# A helical minibinder on a DUF192 domain-containing protein

The binder covers a largely nonpolar surface on its target, a DUF192 domain-containing protein from unclassified Elusimicrobiota. At one end, a target helix presents leucines and a lysine. Beside it, loops display methionine, leucine, cysteine and the rings of histidine, phenylalanine and tryptophan.

Target sequence, possibly one domain of the protein: MHFRQLLVNSEPAGIKIQIASKSLHRLKGWMLKKDVPDNGLLLTPCNGIHTFCMYFPIDAIFLNTRNKIIRISNLAPWRVIPIVPAARSVLELPAGWAHKLLLKCGDHLHFTL

Starting binder, 69 residues: DLAEVLRELRRVAKEGKDPKGKLEKIYRRLMILAFRAIKKGKFSASTRKALVRILEEYFRVAEKIDAEQ

In silico complex, binder last:
């Protein structure tokens, strides 16, 4: 329903991000979704993810409290990543978007109206 | 096991509320079962289909209860 615009190091990335801050929304994420979305999903608070019951791969972008990228992982469906202790949120993108947007560890993200 | 998880989920659905937080426990059990099946290489198509069906019902129940509270 409500989307944010993604900024990478203060530059518009041209993609929309949905915020999942309520616990049930965070648990569900993109589980059971059959079509690849045309947006990102920010899970907050969050320091670990899985892709159980997903129908498509994703790029998982782990962020610290200052929204600095500290880890980027590409995940096939039916996978889990160990907890990332420094992470406070996770941005999920359709697979390949992290590469297309040239994201790297150390980049700072902003989620604006 | 999955049959016991499904029975517990259906009890919560019949009650229409979850004051004791049983839904959180059910979710954790499903994730543990899925993780163990993947880790041990015992992850058949039928097991995946069963997990999908139970999680579909899980979110249907959880979303209904959340909307009514």
């Amino acid at each position: 329903m409500h989307f944010r615009q993604l900024l990478v190091n203060s530059e518009p990335a041209g993609i929309k991000i949905q915020i999942a801050s309520k616990s049930l929304h965070r648990l569900k994420g993109w589980m059971l979704k059959k079509d690849v979305p045309d947006n990102g999903l920010l899970l907050t608070p969050c320091n670990g993810i899985h892709t159980f019951c997903m129908y498509f791969p994703i790029d998982a972008i782990f962020l610290n409290t200052r929204n600095k990228i500290i880890r980027i992982s590409n995940l096939a469906p039916w996978r889990v990543i160990p907890i990332v202790p420094a992470a406070r949120s996770v941005l999920e993108l359709p697979a390949g978007w992290a590469h297309k947007l040239l994201l790297k560890c150390g980049d700072h993200l902003h989620f604006t109206l | 096991d999955l049959a016991e998880v499904l029975r517990e989920l259906r009890r919560v659905a019949k009650e229409g509320k979850d004051p004791k937080g049983k839904l959180e426990k059910i979710y954790r059990r499903l994730m543990i079962l899925a993780f163990r099946a993947i880790k041990k290489g015992k992850f058949s198509a039928s097991t995946r289909k069963a997990l999908v069906r139970i999680l579909e019902e899980y979110f249907r129940v959880a979303e209904k209860i959340d909307a009514e509270q």

The binder's helix 2 runs past target L27, H50, F52 and V80. Its helix 3 stretches from target W78, past C53, M31 and L32, to the target helix bearing L24, L27 and K28.

All structures and binding effects here are computed predictions, not experimental findings. Each design adds mutations to the running best, initially the starting binder, and is compared with it. Mutations carry forward only where stated. Residues belong to the binder unless marked as the target's.

## Around the target's tryptophan loop

R48 and L51, in helix 3, both rest against target W78. What is the binding outcome of R48→D with L51→R?

Result: A large predicted reduction. D48 still meets target W78, but R51 finds no stable partner. Putting a charge in a nonpolar contact is a plausible cause, though the charge reversal at 48 may contribute.

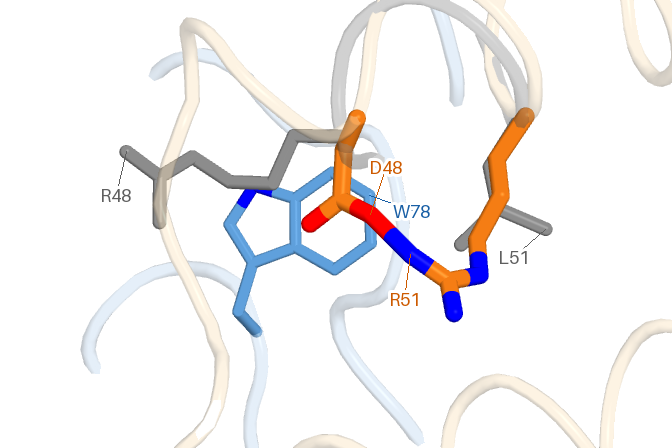
L51→R and R48→D beside target W78, with old side chains gray, new ones orange and target residues blue. Here and below, any dashes link polar atoms that lie close in one sampled model; only those that persist from model to model count as bonds in the text.

F35 in helix 2 touches target V80, while V52 in helix 3 touches target C53 and W78. After F35→T and V52→I, does the binder bind more or less avidly?

Result: Apparently neither; predicted binding looks unchanged. I52 keeps valine's partners, as suits a similar branched side chain. T35 only grazes target F52 and V80, and Y27 loses its hydrogen bond to the backbone of target L27.

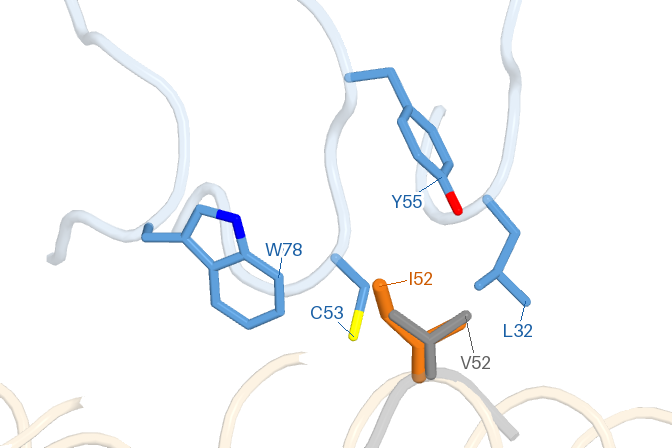
V52→I among target L32, C53, Y55 and W78.

## Along helix 3 and the loop before it

F43, in the loop, lies against target W78, and F59, in helix 3, nestles among target L24, L27, K28 and M31. Do F43→W and F59→M make a better binder?

Result: No, a far worse one in the prediction. The binder cannot be placed reliably on the target, so there are no contacts to explain the loss.

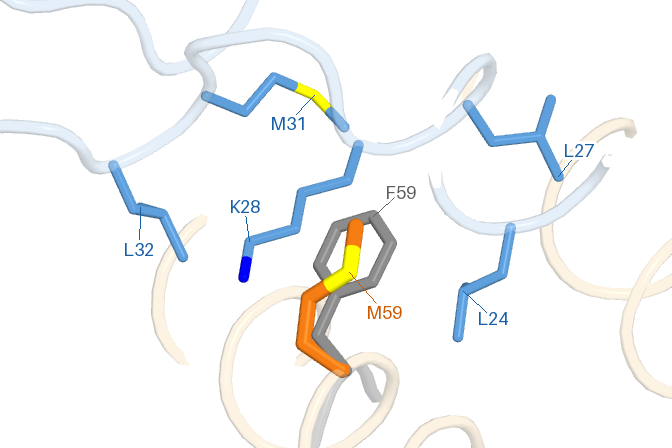
F59→M with target L24, L27, K28, M31 and L32.

L51 touches target W78, while E63, late in helix 3, touches target L24 and forms a salt bridge with target K28. Is there any binding benefit from L51→G and E63→P?

Result: None; the pair is a large predicted liability. G51 merely brushes target C53, and P63 keeps only target L24. Glycine and proline both tend to destabilize helices, so helix 3 may suffer.

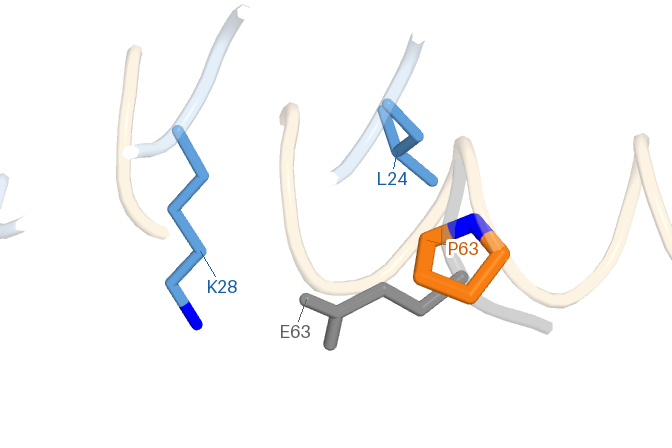
E63→P near target L24 and K28.

L51 sits against target W78, and F59 against the target helix and target M31. What is the outcome of L51→I with F59→N?

Result: A large reduction in predicted binding, with no dependable bound arrangement. Trading an aromatic ring for a small polar amide is the more drastic change and the likelier cause.

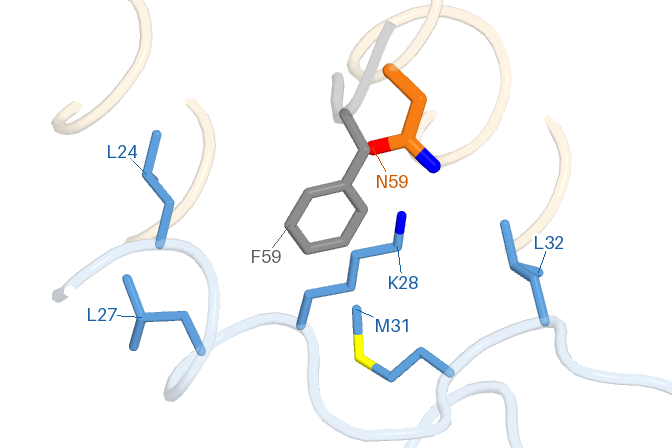
F59→N with target L24, L27, K28, M31 and L32.

F43 contacts target W78, and A62 in helix 3 contacts target L24. After F43→N and A62→I, is binding more or less avid?

Result: Less avid, the prediction suggests. N43 hardly reaches target W78, I62 stays on target L24, and F59 exchanges target L27 for L32. The bulkier isoleucine may nudge the nearby ring, though neither mutation is tested alone.

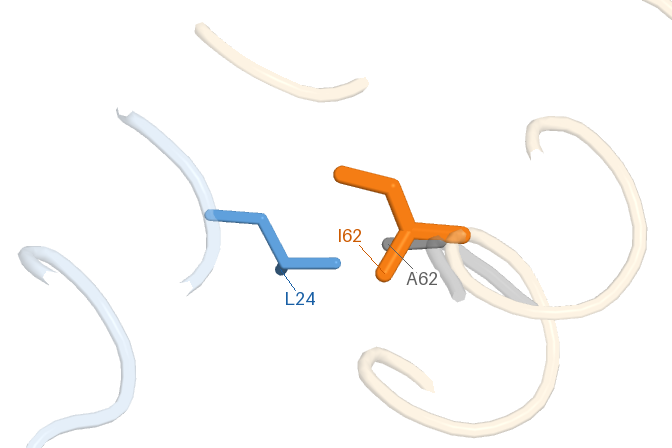
A62→I beside target L24.

E56 in helix 3 lies against target L32, a turn from where F59 meets the target helix. Do E56→L and F59→Q improve the binder?

Result: No, it is predicted to be far worse. L56 has no lasting contact, and Q59 keeps target L24 and K28 but loses target L27 and M31. The binder shifts, with Y27 losing its hydrogen bonds and L51 leaving target W78. Polar glutamine probably cannot anchor the helix as the ring does.

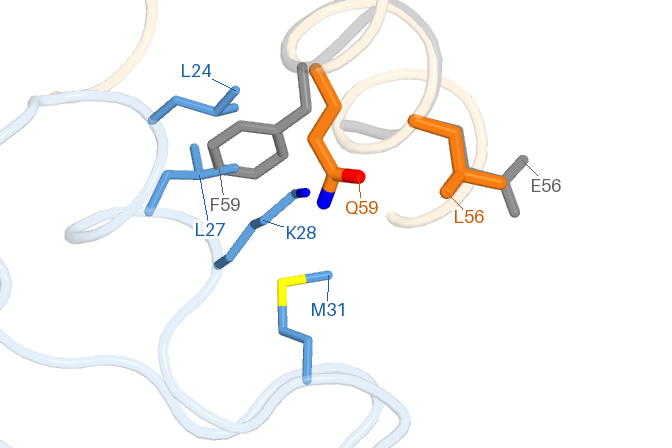
F59→Q and E56→L near target L24, L27, K28 and M31, with the old binder overlaid on the new pose.

## Facing the target helix and its neighboring loops

E24 in helix 2 has no stable target contact, and R48 leans on target W78. Is there any benefit from E24→I and R48→K?

Result: Yes, a predicted benefit, and this design becomes the running best. I24 now touches target L27, while K48, also long and positive, stays on target W78. The added nonpolar contact may help, but its effect cannot be separated from the lysine's.

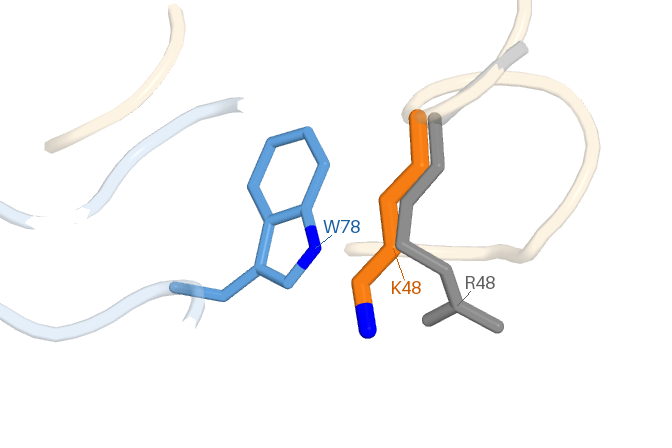
R48→K beside target W78.

Y27 in helix 2 rests on target L27 and hydrogen-bonds to its backbone and to target H50. F59 also touches target L27, along with target L24, K28 and M31. What is the outcome of Y27→W with F59→Y?

Result: A large predicted reduction. W27 keeps the packing without the hydrogen bonds. Y59 bonds to the backbone of target L27 and K28 but stops packing against target L27 and M31. The new polar contacts apparently cannot repay these losses.

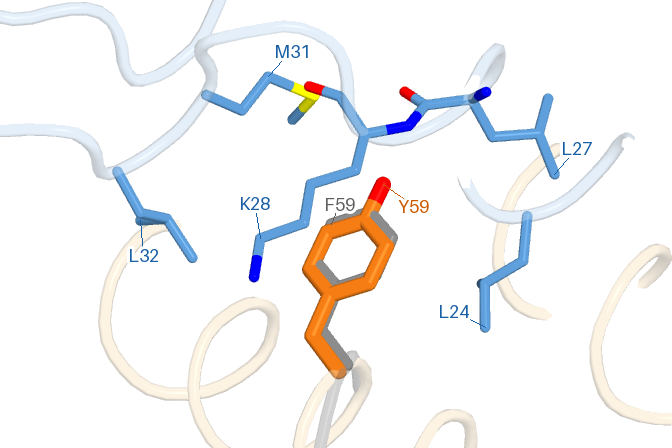
F59→Y among target L24, L27, K28, M31 and L32.

E56 touches target L32, and E63 pairs with target K28. After E56→V and E63→R, does the binder hold on more or less avidly?

Result: Less avidly, by prediction. V56 retains target L32, but R63 puts a positive charge close to target K28, making repulsion a likely contributor.

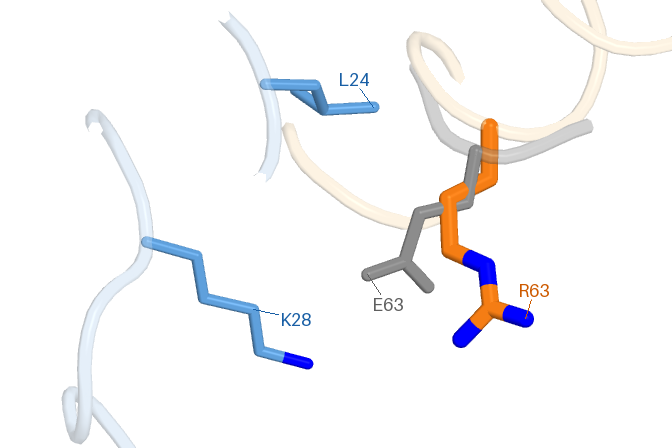
E63→R near target L24 and K28.

I24 sits against target L27, which Y58 in helix 3 only skims. Do I24→F and Y58→V make a better binder?

Result: No, modelled binding is far worse. F24 still meets target L27, V58 has no stable contact, and F59 loses target L24 and L27. Despite new contacts along helix 2, the altered bulk seems to unseat helix 3.

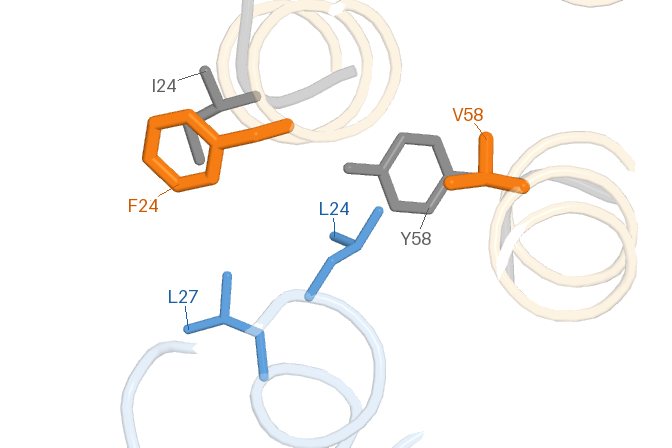
I24→F and Y58→V beside target L24 and L27.

## The middle of the interface

L33 in helix 2 makes no regular target contact, while L55 in helix 3 touches target M31 and C53. Is there any benefit from L33→I and L55→A?

Result: Yes, predicted binding improves, and both mutations join the running best. I33 stays off the target, A55 touches target L32 instead, and L51 loses a contact with target C53. A smaller side chain may let the helix settle more comfortably, but the contacts do not clearly explain the gain.

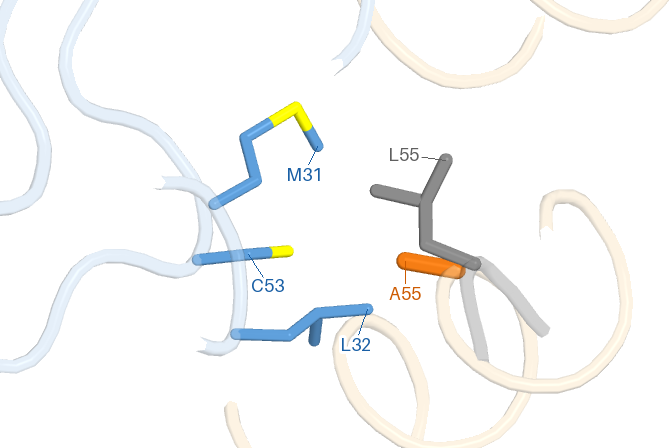
L55→A among target M31, L32 and C53.

## The two ends of the interface

F43 rests on target W78, and at the opposite end E63 pairs with target K28. What is the outcome of F43→L with E63→D?

Result: No meaningful predicted shift. L43 keeps target W78, while the shorter D63 loses the salt bridge and just grazes target L24. The bridge therefore looks dispensable.

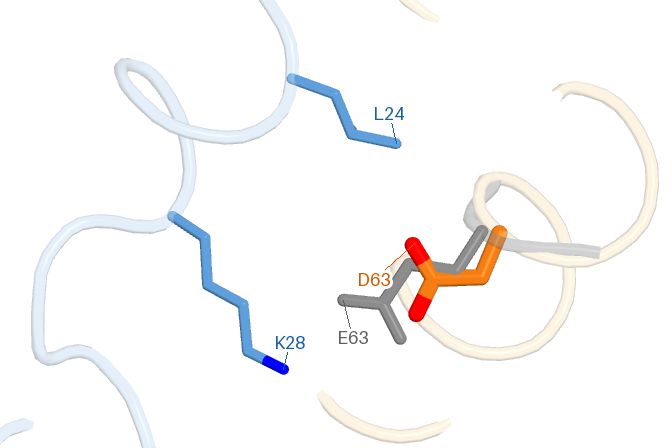
E63→D near target L24 and K28.

I38 in helix 2 spans target F52 and W78, and F59 sits among target L24, L27, K28 and M31. After I38→V and F59→L, is binding more or less avid?

Result: Far less avid, the prediction suggests. V38 keeps only target F52, and L59 reaches only target K28 and L32. I24's packing and Y27's hydrogen bond with target L27 also vanish. Nonpolar character alone may be insufficient at 59, though the smaller valine could share the blame.

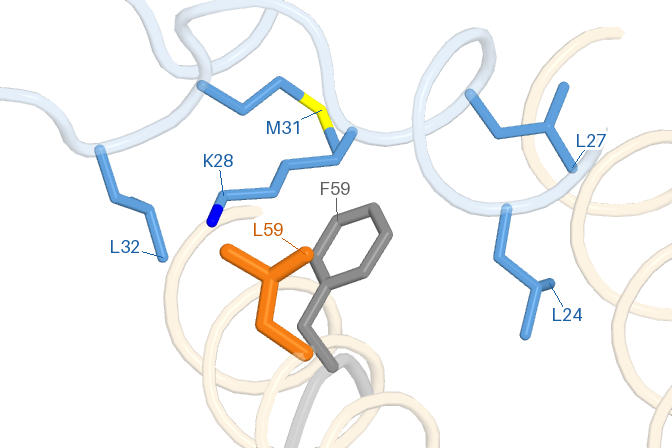
F59→L among target L24, L27, K28, M31 and L32.

The running best still has F43 on target W78 and E63 paired with target K28. Do F43→P and E63→N make it a better binder?

Result: No, it is predicted to be about the same. P43 has no persistent contact, and N63 only brushes target L24. Neither original contact appears essential.

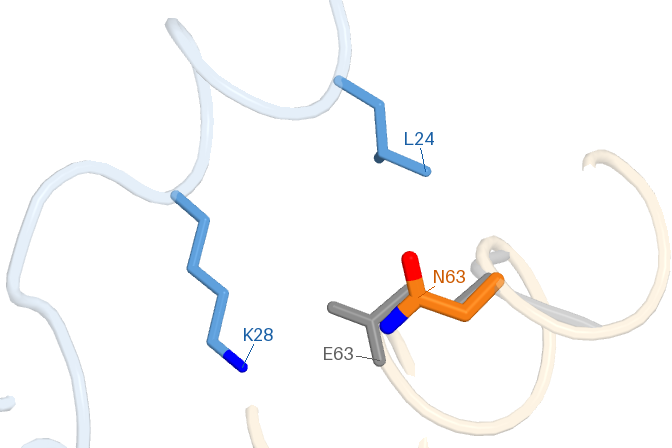
E63→N near target L24 and K28.

I24 touches target L27, and F43 touches target W78. Is there any benefit from I24→D and F43→M?

Result: No predicted benefit, and no harm. M43 stays on target W78, while D24 loses target L27. This tolerance cautions against crediting the earlier gain to I24 alone.

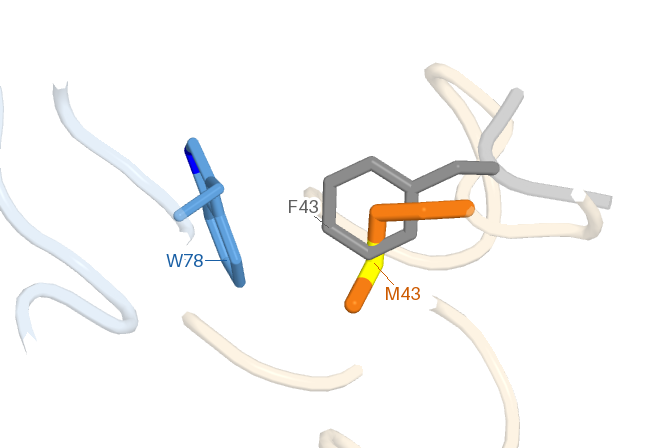
F43→M beside target W78.

F59 lies against the target helix and target M31, near the bridge from E63 to target K28. What is the outcome of F59→W with E63→V?

Result: A predicted reduction. W59 keeps all of phenylalanine's partners, but V63 cannot form the bridge and A62 leaves target L24. Since the bridge is expendable in other designs, the larger ring may be propping the helices apart.

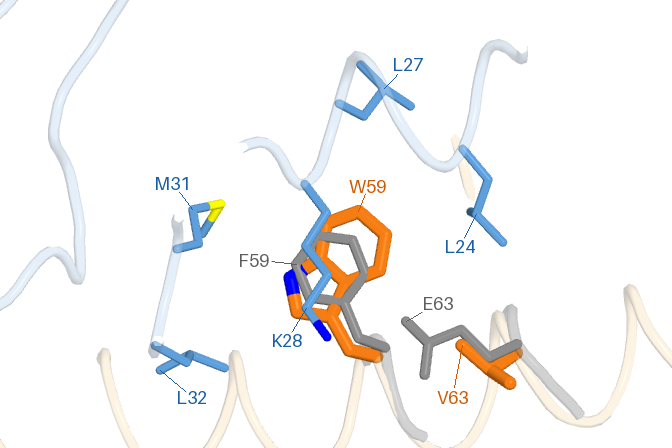
F59→W and E63→V among target L24, L27, K28, M31 and L32.

## Beside the target's aromatic loop residues

I38 touches target F52 and W78, and L51 also meets that tryptophan. After I38→L and L51→I, does the binder bind more or less avidly?

Result: More avidly, by prediction, and this design becomes the running best. L38 touches target F52 and R79, I51 holds target W78, and F43 gains target F52. Both mutations change branching while preserving size, suggesting a better fit from one or both.

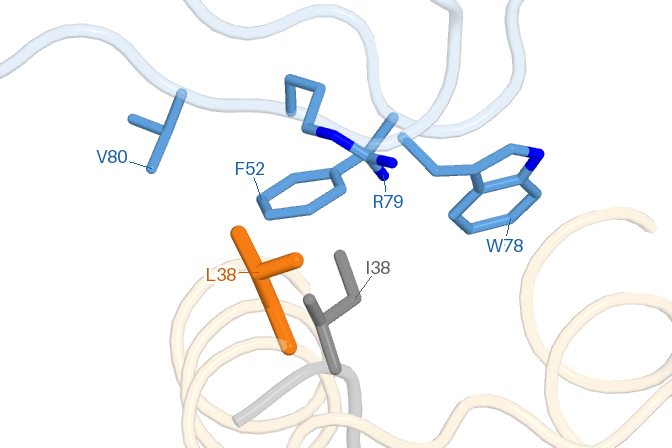
I38→L among target F52, W78, R79 and V80.

K48 and I51 both lie against target W78. Do K48→L and I51→L make a better binder?

Result: No, a worse one in the prediction. Both leucines touch target W78, but I24 loses target L27, L38 loses target R79, and V52 loses target C53. Side-chain shape here may influence how the whole binder sits.

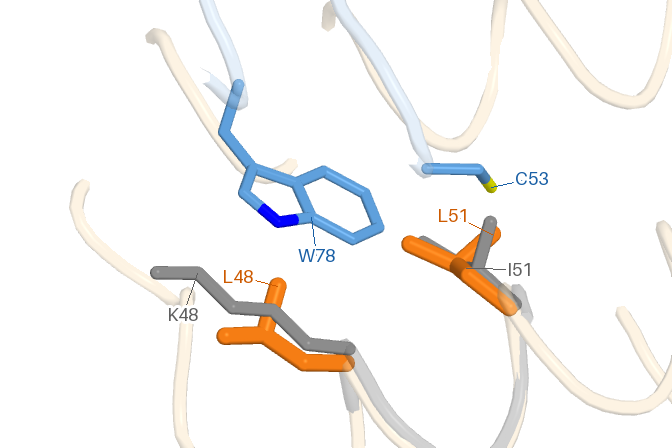
I51→L and K48→L beside target C53 and W78.

## The whole interface

The overall best design carries E24→I, L33→I, I38→L, R48→K, L51→I and L55→A. It is predicted to bind far better than the starting binder, with a confidently modelled interface.

Final sequence: DLAEVLRELRRVAKEGKDPKGKLIKIYRRLMIIAFRALKKGKFSASTKKAIVRIAEEYFRVAEKIDAEQ

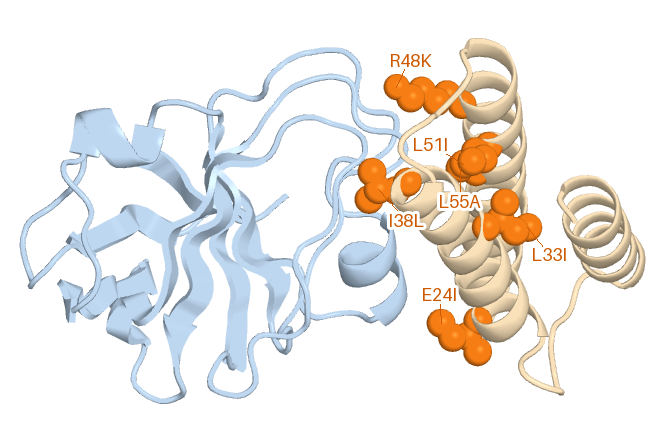
The final complex, with the target pale blue, the binder pale orange and side chains that differ from the start as orange spheres.

Because the mutations come in pairs, preferences at single positions are inferences. The predictions most clearly favor phenylalanine at 59, seated among target L24, L27, K28 and M31. Every design replacing it fares worse, whether the substitute is polar, aliphatic or another aromatic. Nearby, the favored designs retain Y58 and also Y27, which hydrogen-bonds to target H50 and the backbone of target L27.

Across the loops, the predictions favor well-fitted nonpolar side chains: binder M31, A34 and L38 on target F52, and I51 and V52 on target W78, flanked by lysine at 48. A small alanine at 55 suits target L32. Positions 24, 35, 43 and 63 allow more variety.

The predictions argue against arginine or glycine at 51, proline within helix 3 and a positive charge facing target K28. Above all, they favor keeping the phenylalanine against the target helix while refining the nonpolar fit around target F52 and W78.